Q: The target is a conjugal transfer protein from Enterobacter agglomerans: MKLSATAVALLCLTASYAAPSYAKDPCATVMCMYGKVTGNSGGDDCKGPEKDFFDIVKKKKGKFQASKTSDARKTFLVECKGADPSSIAEIISKFGRSS

The starting minibinder is: DDEEEEIEEEFQRKLQSFFKGMMKVYGGNGPKEERKKEIKKLKEKFKKLGEEAKDNPEAQELYKDLEKLFKLFIKFFKKNN

Backbone model:
Amino acid sequence: MKLSATAVALLCLTASYAAPSYAKDPCATVMCMYGKVTGNSGGDDCKGPEKDFFDIVKKKKGKFQASKTSDARKTFLVECKGADPSSIAEIISKFGRSS
Amino acid sequence: DDEEEEIEEEFQRKLQSFFKGMMKVYGGNGPKEERKKEIKKLKEKFKKLGEEAKDNPEAQELYKDLEKLFKLFIKFFKKNN
């Protein structure tokens, strides 16, 4: 079982952090992205969560894969088990295929 | 097997309904005072969800995740109003 090479590098980069609230929080991303759907800004608190969503990109031979990107983004958002599926679907409908 | 799994699914559906209520307030353009009233109702529902979860460890985990999200929701509401 070897999670070691890439996981160690990530942990080293975060070793100076005090808070486990690093940028990957699916629930925060759902909240922030739904705000974008409805035109409500979350401000600076949403910069990280929004980046987490848009950084999920799938490419094949350098070409943007809109459907695969949308599927990957949805997979990340559904990790927030408390989020209702319709809110996730609205986010994906508007932003899932965008770069 | 089926009874415990069904209770957890029912509780998860209640959490998802609560989340939908938060999004309706967050996405709404109604008067600030009406949205404040809806948030007070959500706070009462949140307390009831905690009581429903108190004797089920898996429900408690889901409830704590919802608490984190609800605190973020409140923060966003204050920021936009």
């Amino acid at each position: 079982m070897k999670l070691s090479a890439t996981a160690v590098a990530l942990l080293c980069l975060t070793a100076s952090y005090a808070a486990p609230s690093y940028a990957k929080d699916p629930c925060a991303t759902v909240m922030c992205m739904y705000g974008k759907v409805t035109g409500n800004s979350g401000g600076d608190d949403c910069k990280g969560p929004e980046k987490d969503f848009f950084d999920i990109v799938k490419k094949k031979k350098g070409k943007f894969q809109a459907s695969k990107t949308s599927d990957a983004r949805k997979t990340f958002l559904v990790e927030c088990k408390g989020a209702d599926p319709s809110s996730i679907a609205e986010i994906i409908s508007k932003f899932g295929r965008s770069s | 097997d089926d009874e415990e799994e069904e209770i957890e699914e029912e509780f998860q559906r209640k959490l998802q309904s609560f989340f939908k209520g938060m999004m309706k307030v967050y996405g709404g353009n109604g008067p600030k005072e009406e949205r404040k009233k809806e948030i007070k109702k959500l706070k009462e529902k949140f307390k009831k969800l905690g009581e429903e979860a108190k004797d089920n460890p898996e429900a408690q985990e889901l409830y704590k995740d919802l608490e984190k999200l609800f605190k973020l929701f409140i923060k966003f509401f204050k920021k936009n109003n």

A: All structures and effects on binding described here come from computation, not from experiment.

Q: What do the binder mutations L69R and L72I do?

A: Computed binding stays about level. In helix 3, R69 keeps leucine's contacts with target C27 and M31 and adds a salt bridge to D25. I72 holds target M31 but loses A28, and binder K79 loses its salt bridge. Gains and losses may cancel, and the starting design remains the running best.

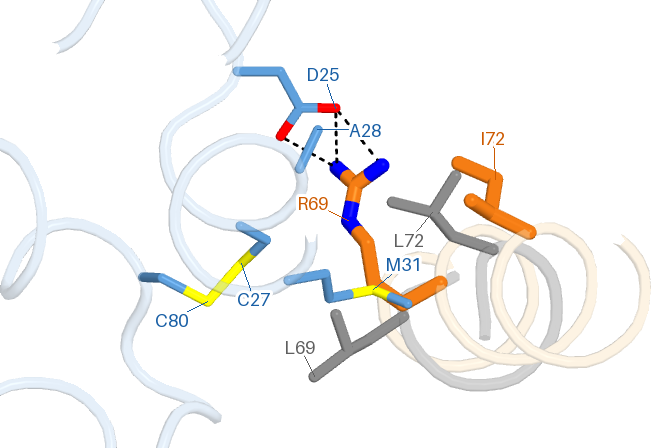
L69R and L72I near target D25, C27, A28 and M31, with old side chains gray, new ones orange and target residues blue. Throughout, dashed lines are the polar contacts of just the one model drawn; some don't hold up in repeat predictions, and the text doesn't count them.

Q: What about K75E with N80K?

A: Computed binding hardly moves, so neither is kept. Reversing the charge at 75 removes a salt bridge to target D45, and K80 loses asparagine's faint contact with target N40 and S41. That bridge appears dispensable, at least in this pairing.

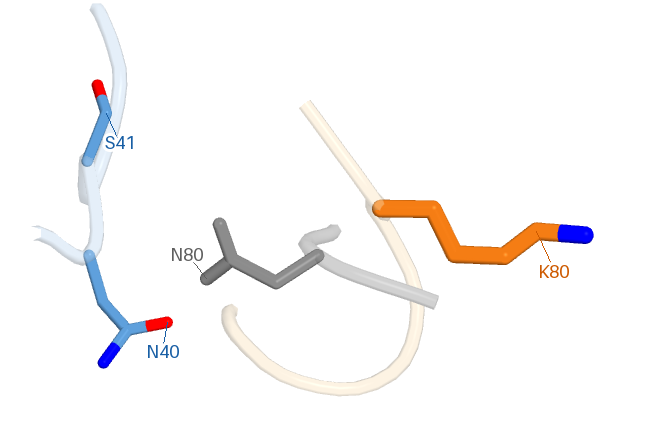
N80K beside target N40 and S41.

Q: How do Q16M and F73K fare?

A: Computed binding goes down sharply. Q16, in helix 1, lay against target D84, and F73 against target M31. The new design has no reliable predicted placement, so its contacts cannot be read. Putting a charge beside greasy M31 could be costly, but either mutation may be responsible.

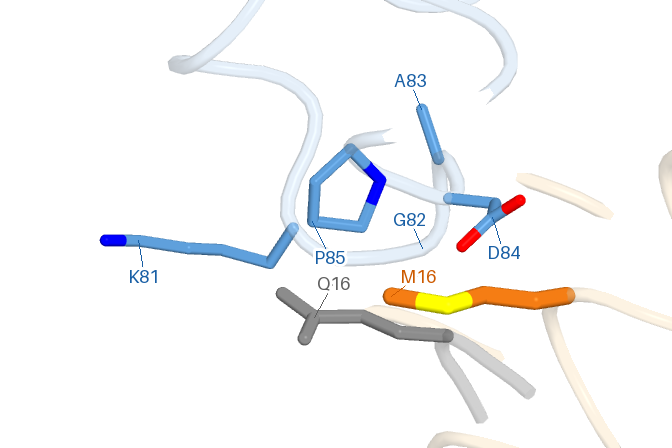
Q16M with target residues K81 through P85.

Q: And Y26V with G27L?

A: This pair takes computed binding down. The helix 1 tyrosine lay against target M31, Y34, G35 and N40, with a backbone hydrogen bond to N40, whereas valine makes no lasting contact. L27 reaches target Y34 and N40, which glycine scarcely did. Losing the broad ring plausibly hurts, though L27 may contribute.

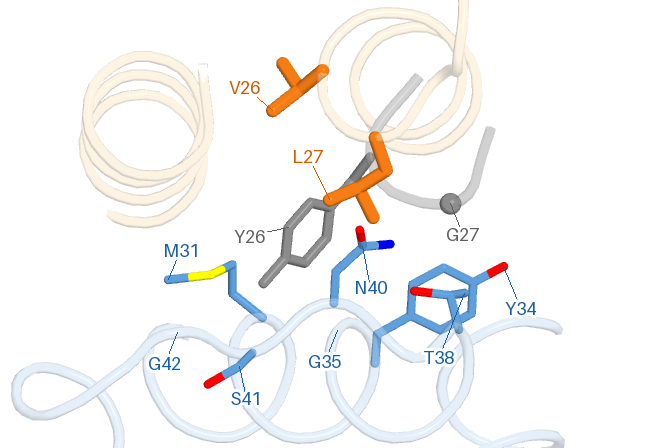
Y26V and G27L near target M31, Y34, G35 and N40.

Q: What happens with F73M?

A: Computed binding is essentially unchanged. Methionine meets target M31 as phenylalanine did, suggesting that this spot accepts a hydrophobic side chain without a ring. A few contacts appear elsewhere, but the running best keeps F73.

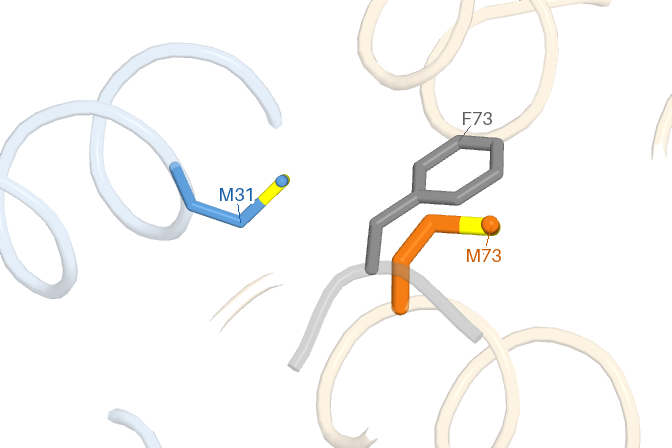
F73M next to target M31.

Q: What comes of D65Q and F76I?

A: Computed binding goes up, making this the running best. D65 had no stable partner, while Q65 rests on target C27 and hydrogen-bonds to the backbone of E79. I76 keeps target G42 but gives up phenylalanine's contacts with M31, C32 and C46. Binder Q16 also gains a backbone hydrogen bond with target G82. The longer, neutral glutamine may suit an exposed backbone, but the two mutations' shares cannot be separated.

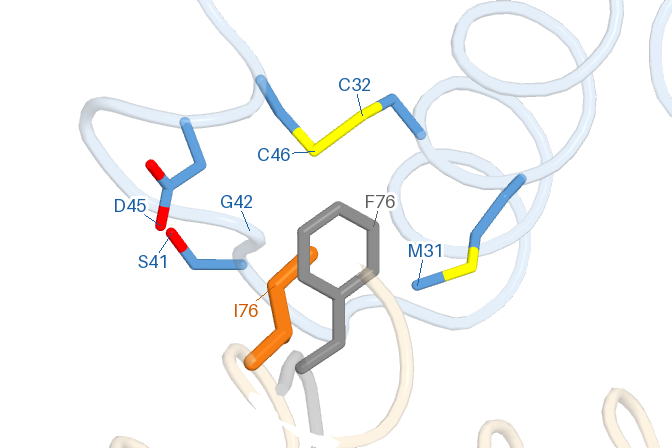
F76I among target M31, C32, G42 and C46.

Q: On that design, what do L69Y and F73I do?

A: Down goes computed binding. Y69 keeps leucine's contacts with target C27 and M31, adds A28 and hydrogen-bonds to D25, while I73 still meets M31. However, binder L62 comes off target K81, and Q65 stops resting on C27. The rigid ring may displace its neighbors, though I73 could also matter.

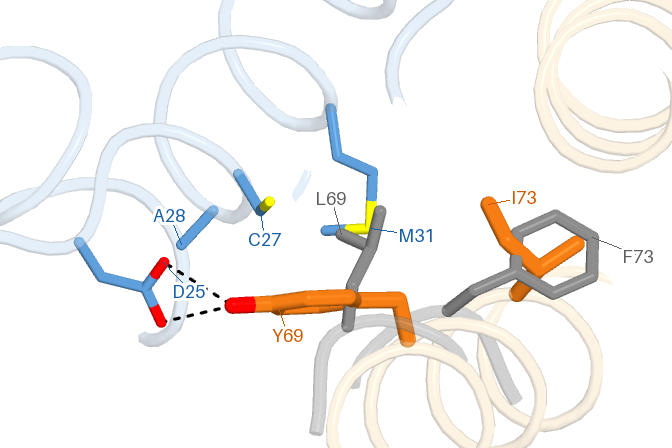
L69Y and F73I facing target D25, C27, A28 and M31.

Q: How about F19L with M23Q?

A: Computed binding goes down steeply. In helix 1, F19 covered target V30 and G82 through D84, but leucine reaches only G82. M23 lay on target M31 and Y34, whereas polar glutamine loses M31 and only grazes Y34. The binder shifts, and its Q12 and Q16 lose hydrogen bonds to target K81. Together, these hydrophobic side chains probably seat the helix.

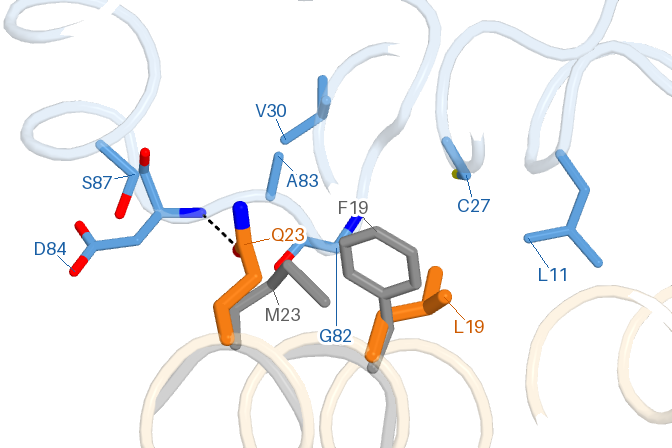
F19L and M23Q near target V30, G82, A83 and D84, with the old binder overlaid on the new pose.

Q: What is the effect of L15T and Q16L?

A: Computed binding goes down. L15 only brushed target G82, and T15 has no regular partner. Q16 ran along target G82 through P85 and hydrogen-bonded to the backbone of K81 and G82, while L16 just touches G82. Leucine's side chain cannot hydrogen-bond, which makes it the likelier cause.

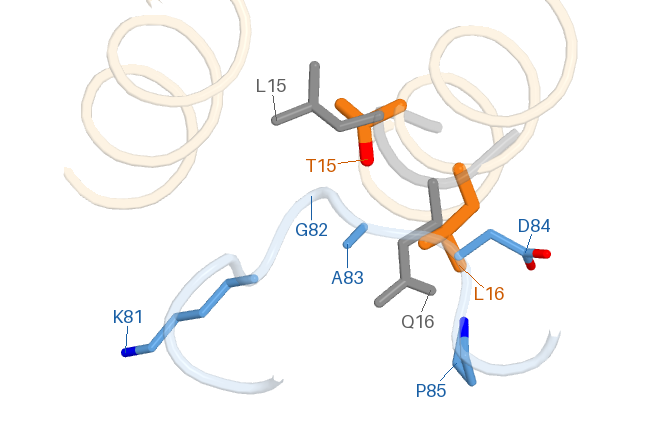
Q16L and L15T by target residues K81 through P85.

Q: And Q16G paired with G27L?

A: Computed binding goes down by a large margin. Glycine at 16 loses those hydrogen bonds, barely reaches target G82 and may also loosen the helix. L27 adds contact with target Y34, T38 and N40, but binder Y26 loses target G35. Either end could account for the drop.

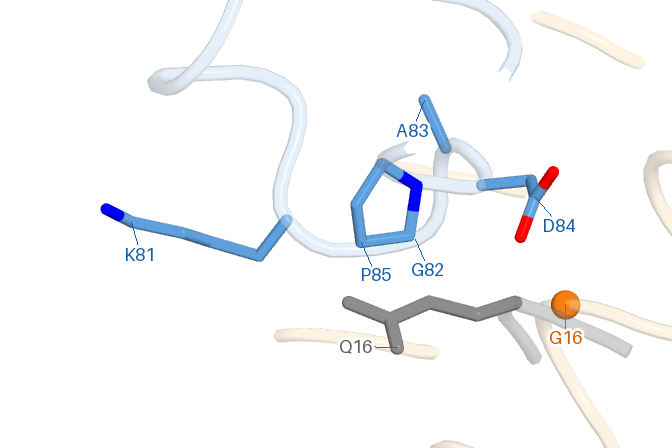
Q16G opposite target residues K81 through P85.

Q: What do E61L and L66V change?

A: Computed binding holds roughly steady, and neither is carried forward. Position 61 makes no lasting target contact as either residue, and valine at 66 touches target G82 as leucine did. These helix 3 positions seem to have some latitude.

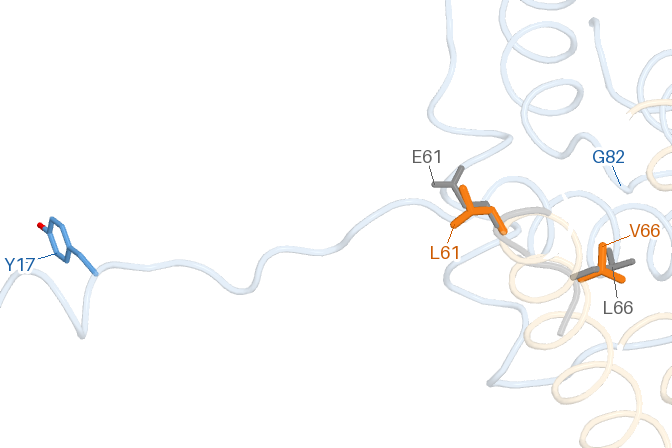
L66V and E61L, with target Y17 and G82.

Q: How does the design with K20R and M23L do?

A: Its computed binding goes up, and it becomes the running best. R20 stays on target D84, and L23 on target M31 and Y34. Binder F19 gains target C27 and C80, and binder L69 gains A28. Leucine's less flexible shape might seat the helix better, but with their own partners unchanged, contacts do not show which mutation helps.

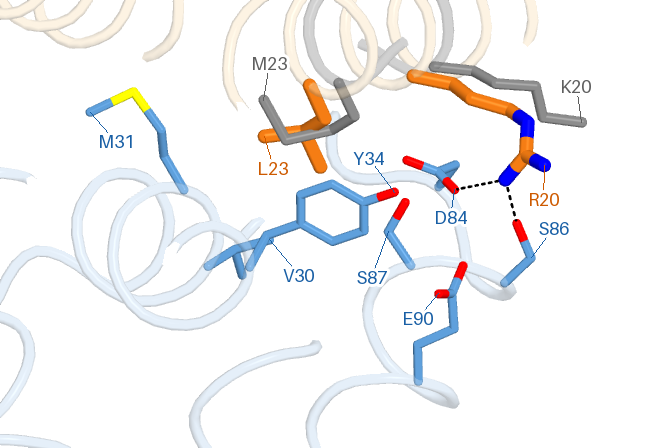
M23L and K20R near target M31, Y34 and D84.

Q: What does G27L do alone?

A: It sends computed binding down. Leucine presses on target Y34, T38 and N40, which glycine only skimmed, yet the contacts just gained by binder F19 and L69 vanish. Bulk here probably nudges the binder out of its fit, so more local contact need not help.

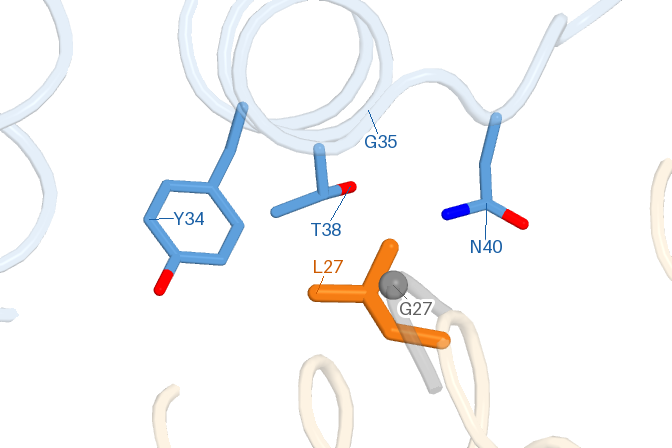
G27L against target Y34, T38 and N40.

Q: And L69A?

A: Computed binding goes up, and A69 joins the running best. Leucine touched target C27, A28 and M31, and alanine touches only C27. Binder M22 now reaches target M31, and Y26 gains contact and a hydrogen bond with target N40, although F19 loses C27 and C80. The smaller residue may let the binder settle more comfortably. The earlier arginine perhaps offset its bulk through flexibility and a salt bridge.

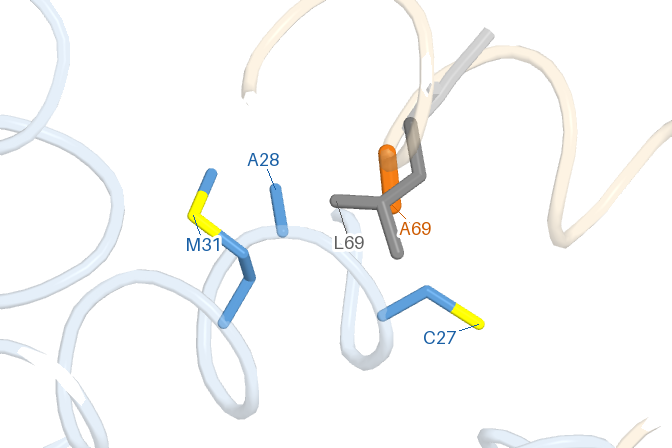
L69A beside target C27, A28 and M31.

Q: What follows from G27N and I76L?

A: With these, computed binding goes down. N27 hydrogen-bonds to target T38 and N40, which glycine hardly reached, but binder Y26 loses contact with M31 and N40 and its hydrogen bond to G42. In this running best, I76 touches target M31, G42 and D45, while L76 keeps only G42. Crowding at 27 and a poorer shape at 76 are both plausible.

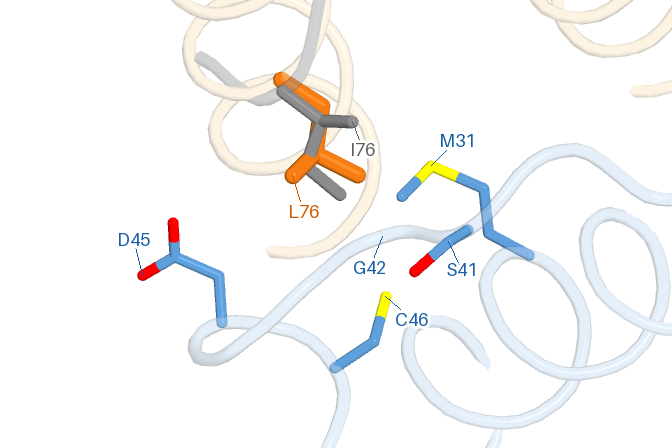
I76L near target M31, G42 and D45.

Q: What about Q16R with I76L?

A: Computed binding goes down here too. R16 retains the backbone hydrogen bond with target G82 but loses glutamine's bond to K81 and its contact with A83. L76 trades target M31 and D45 for C46. Both drops involving L76 hint that isoleucine fits better, though neither isolates it.

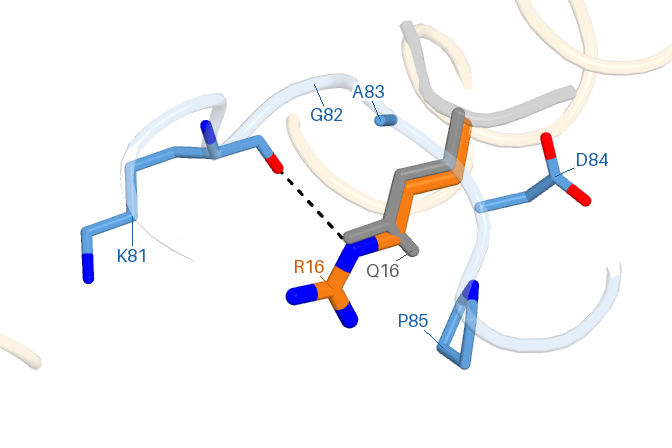
Q16R alongside target residues K81 through P85.

Q: Which design is best overall?

A: The one carrying K20R, M23L, D65Q, L69A and F76I. Its computed binding is far above the start's, and its interface is confidently predicted.

Its sequence is: DDEEEEIEEEFQRKLQSFFRGMLKVYGGNGPKEERKKEIKKLKEKFKKLGEEAKDNPEAQELYKQLEKAFKLFIKIFKKNN

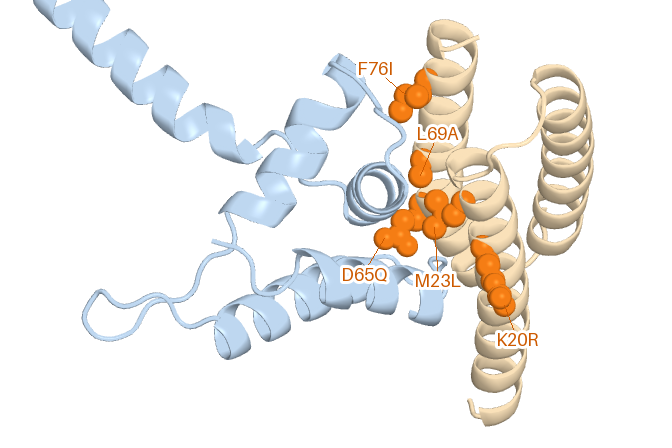
The whole final complex, with the target pale blue, the binder pale orange and side chains that differ from the start as orange spheres.

Q: What does this target want from a binder?

A: The predictions favor hydrophobic cover for the target helix bearing V30, M31 and Y34. Binder helix 1 supplies F19, M22, L23 and Y26, and helix 3 supplies L72, I76 and position 73, where phenylalanine or methionine serves.

They also favor neutral hydrogen-bonding side chains facing the target's E79 to G82 backbone, namely binder Q12, Q16 and Q65. Every replacement of Q16 lowers computed binding, although each comes with another mutation. Binder Y26 adds hydrogen bonds to the backbone of target N40 and G42, while the salt bridges to target D45 seem less important.

Binder positions 27 and 69 do best small, as glycine and alanine, and these preferences have the clearest support from single mutations. The predictions argue against bulk at those two spots and, less certainly, against shrinking F19 or Y26 or putting polar residues at 23 or 73.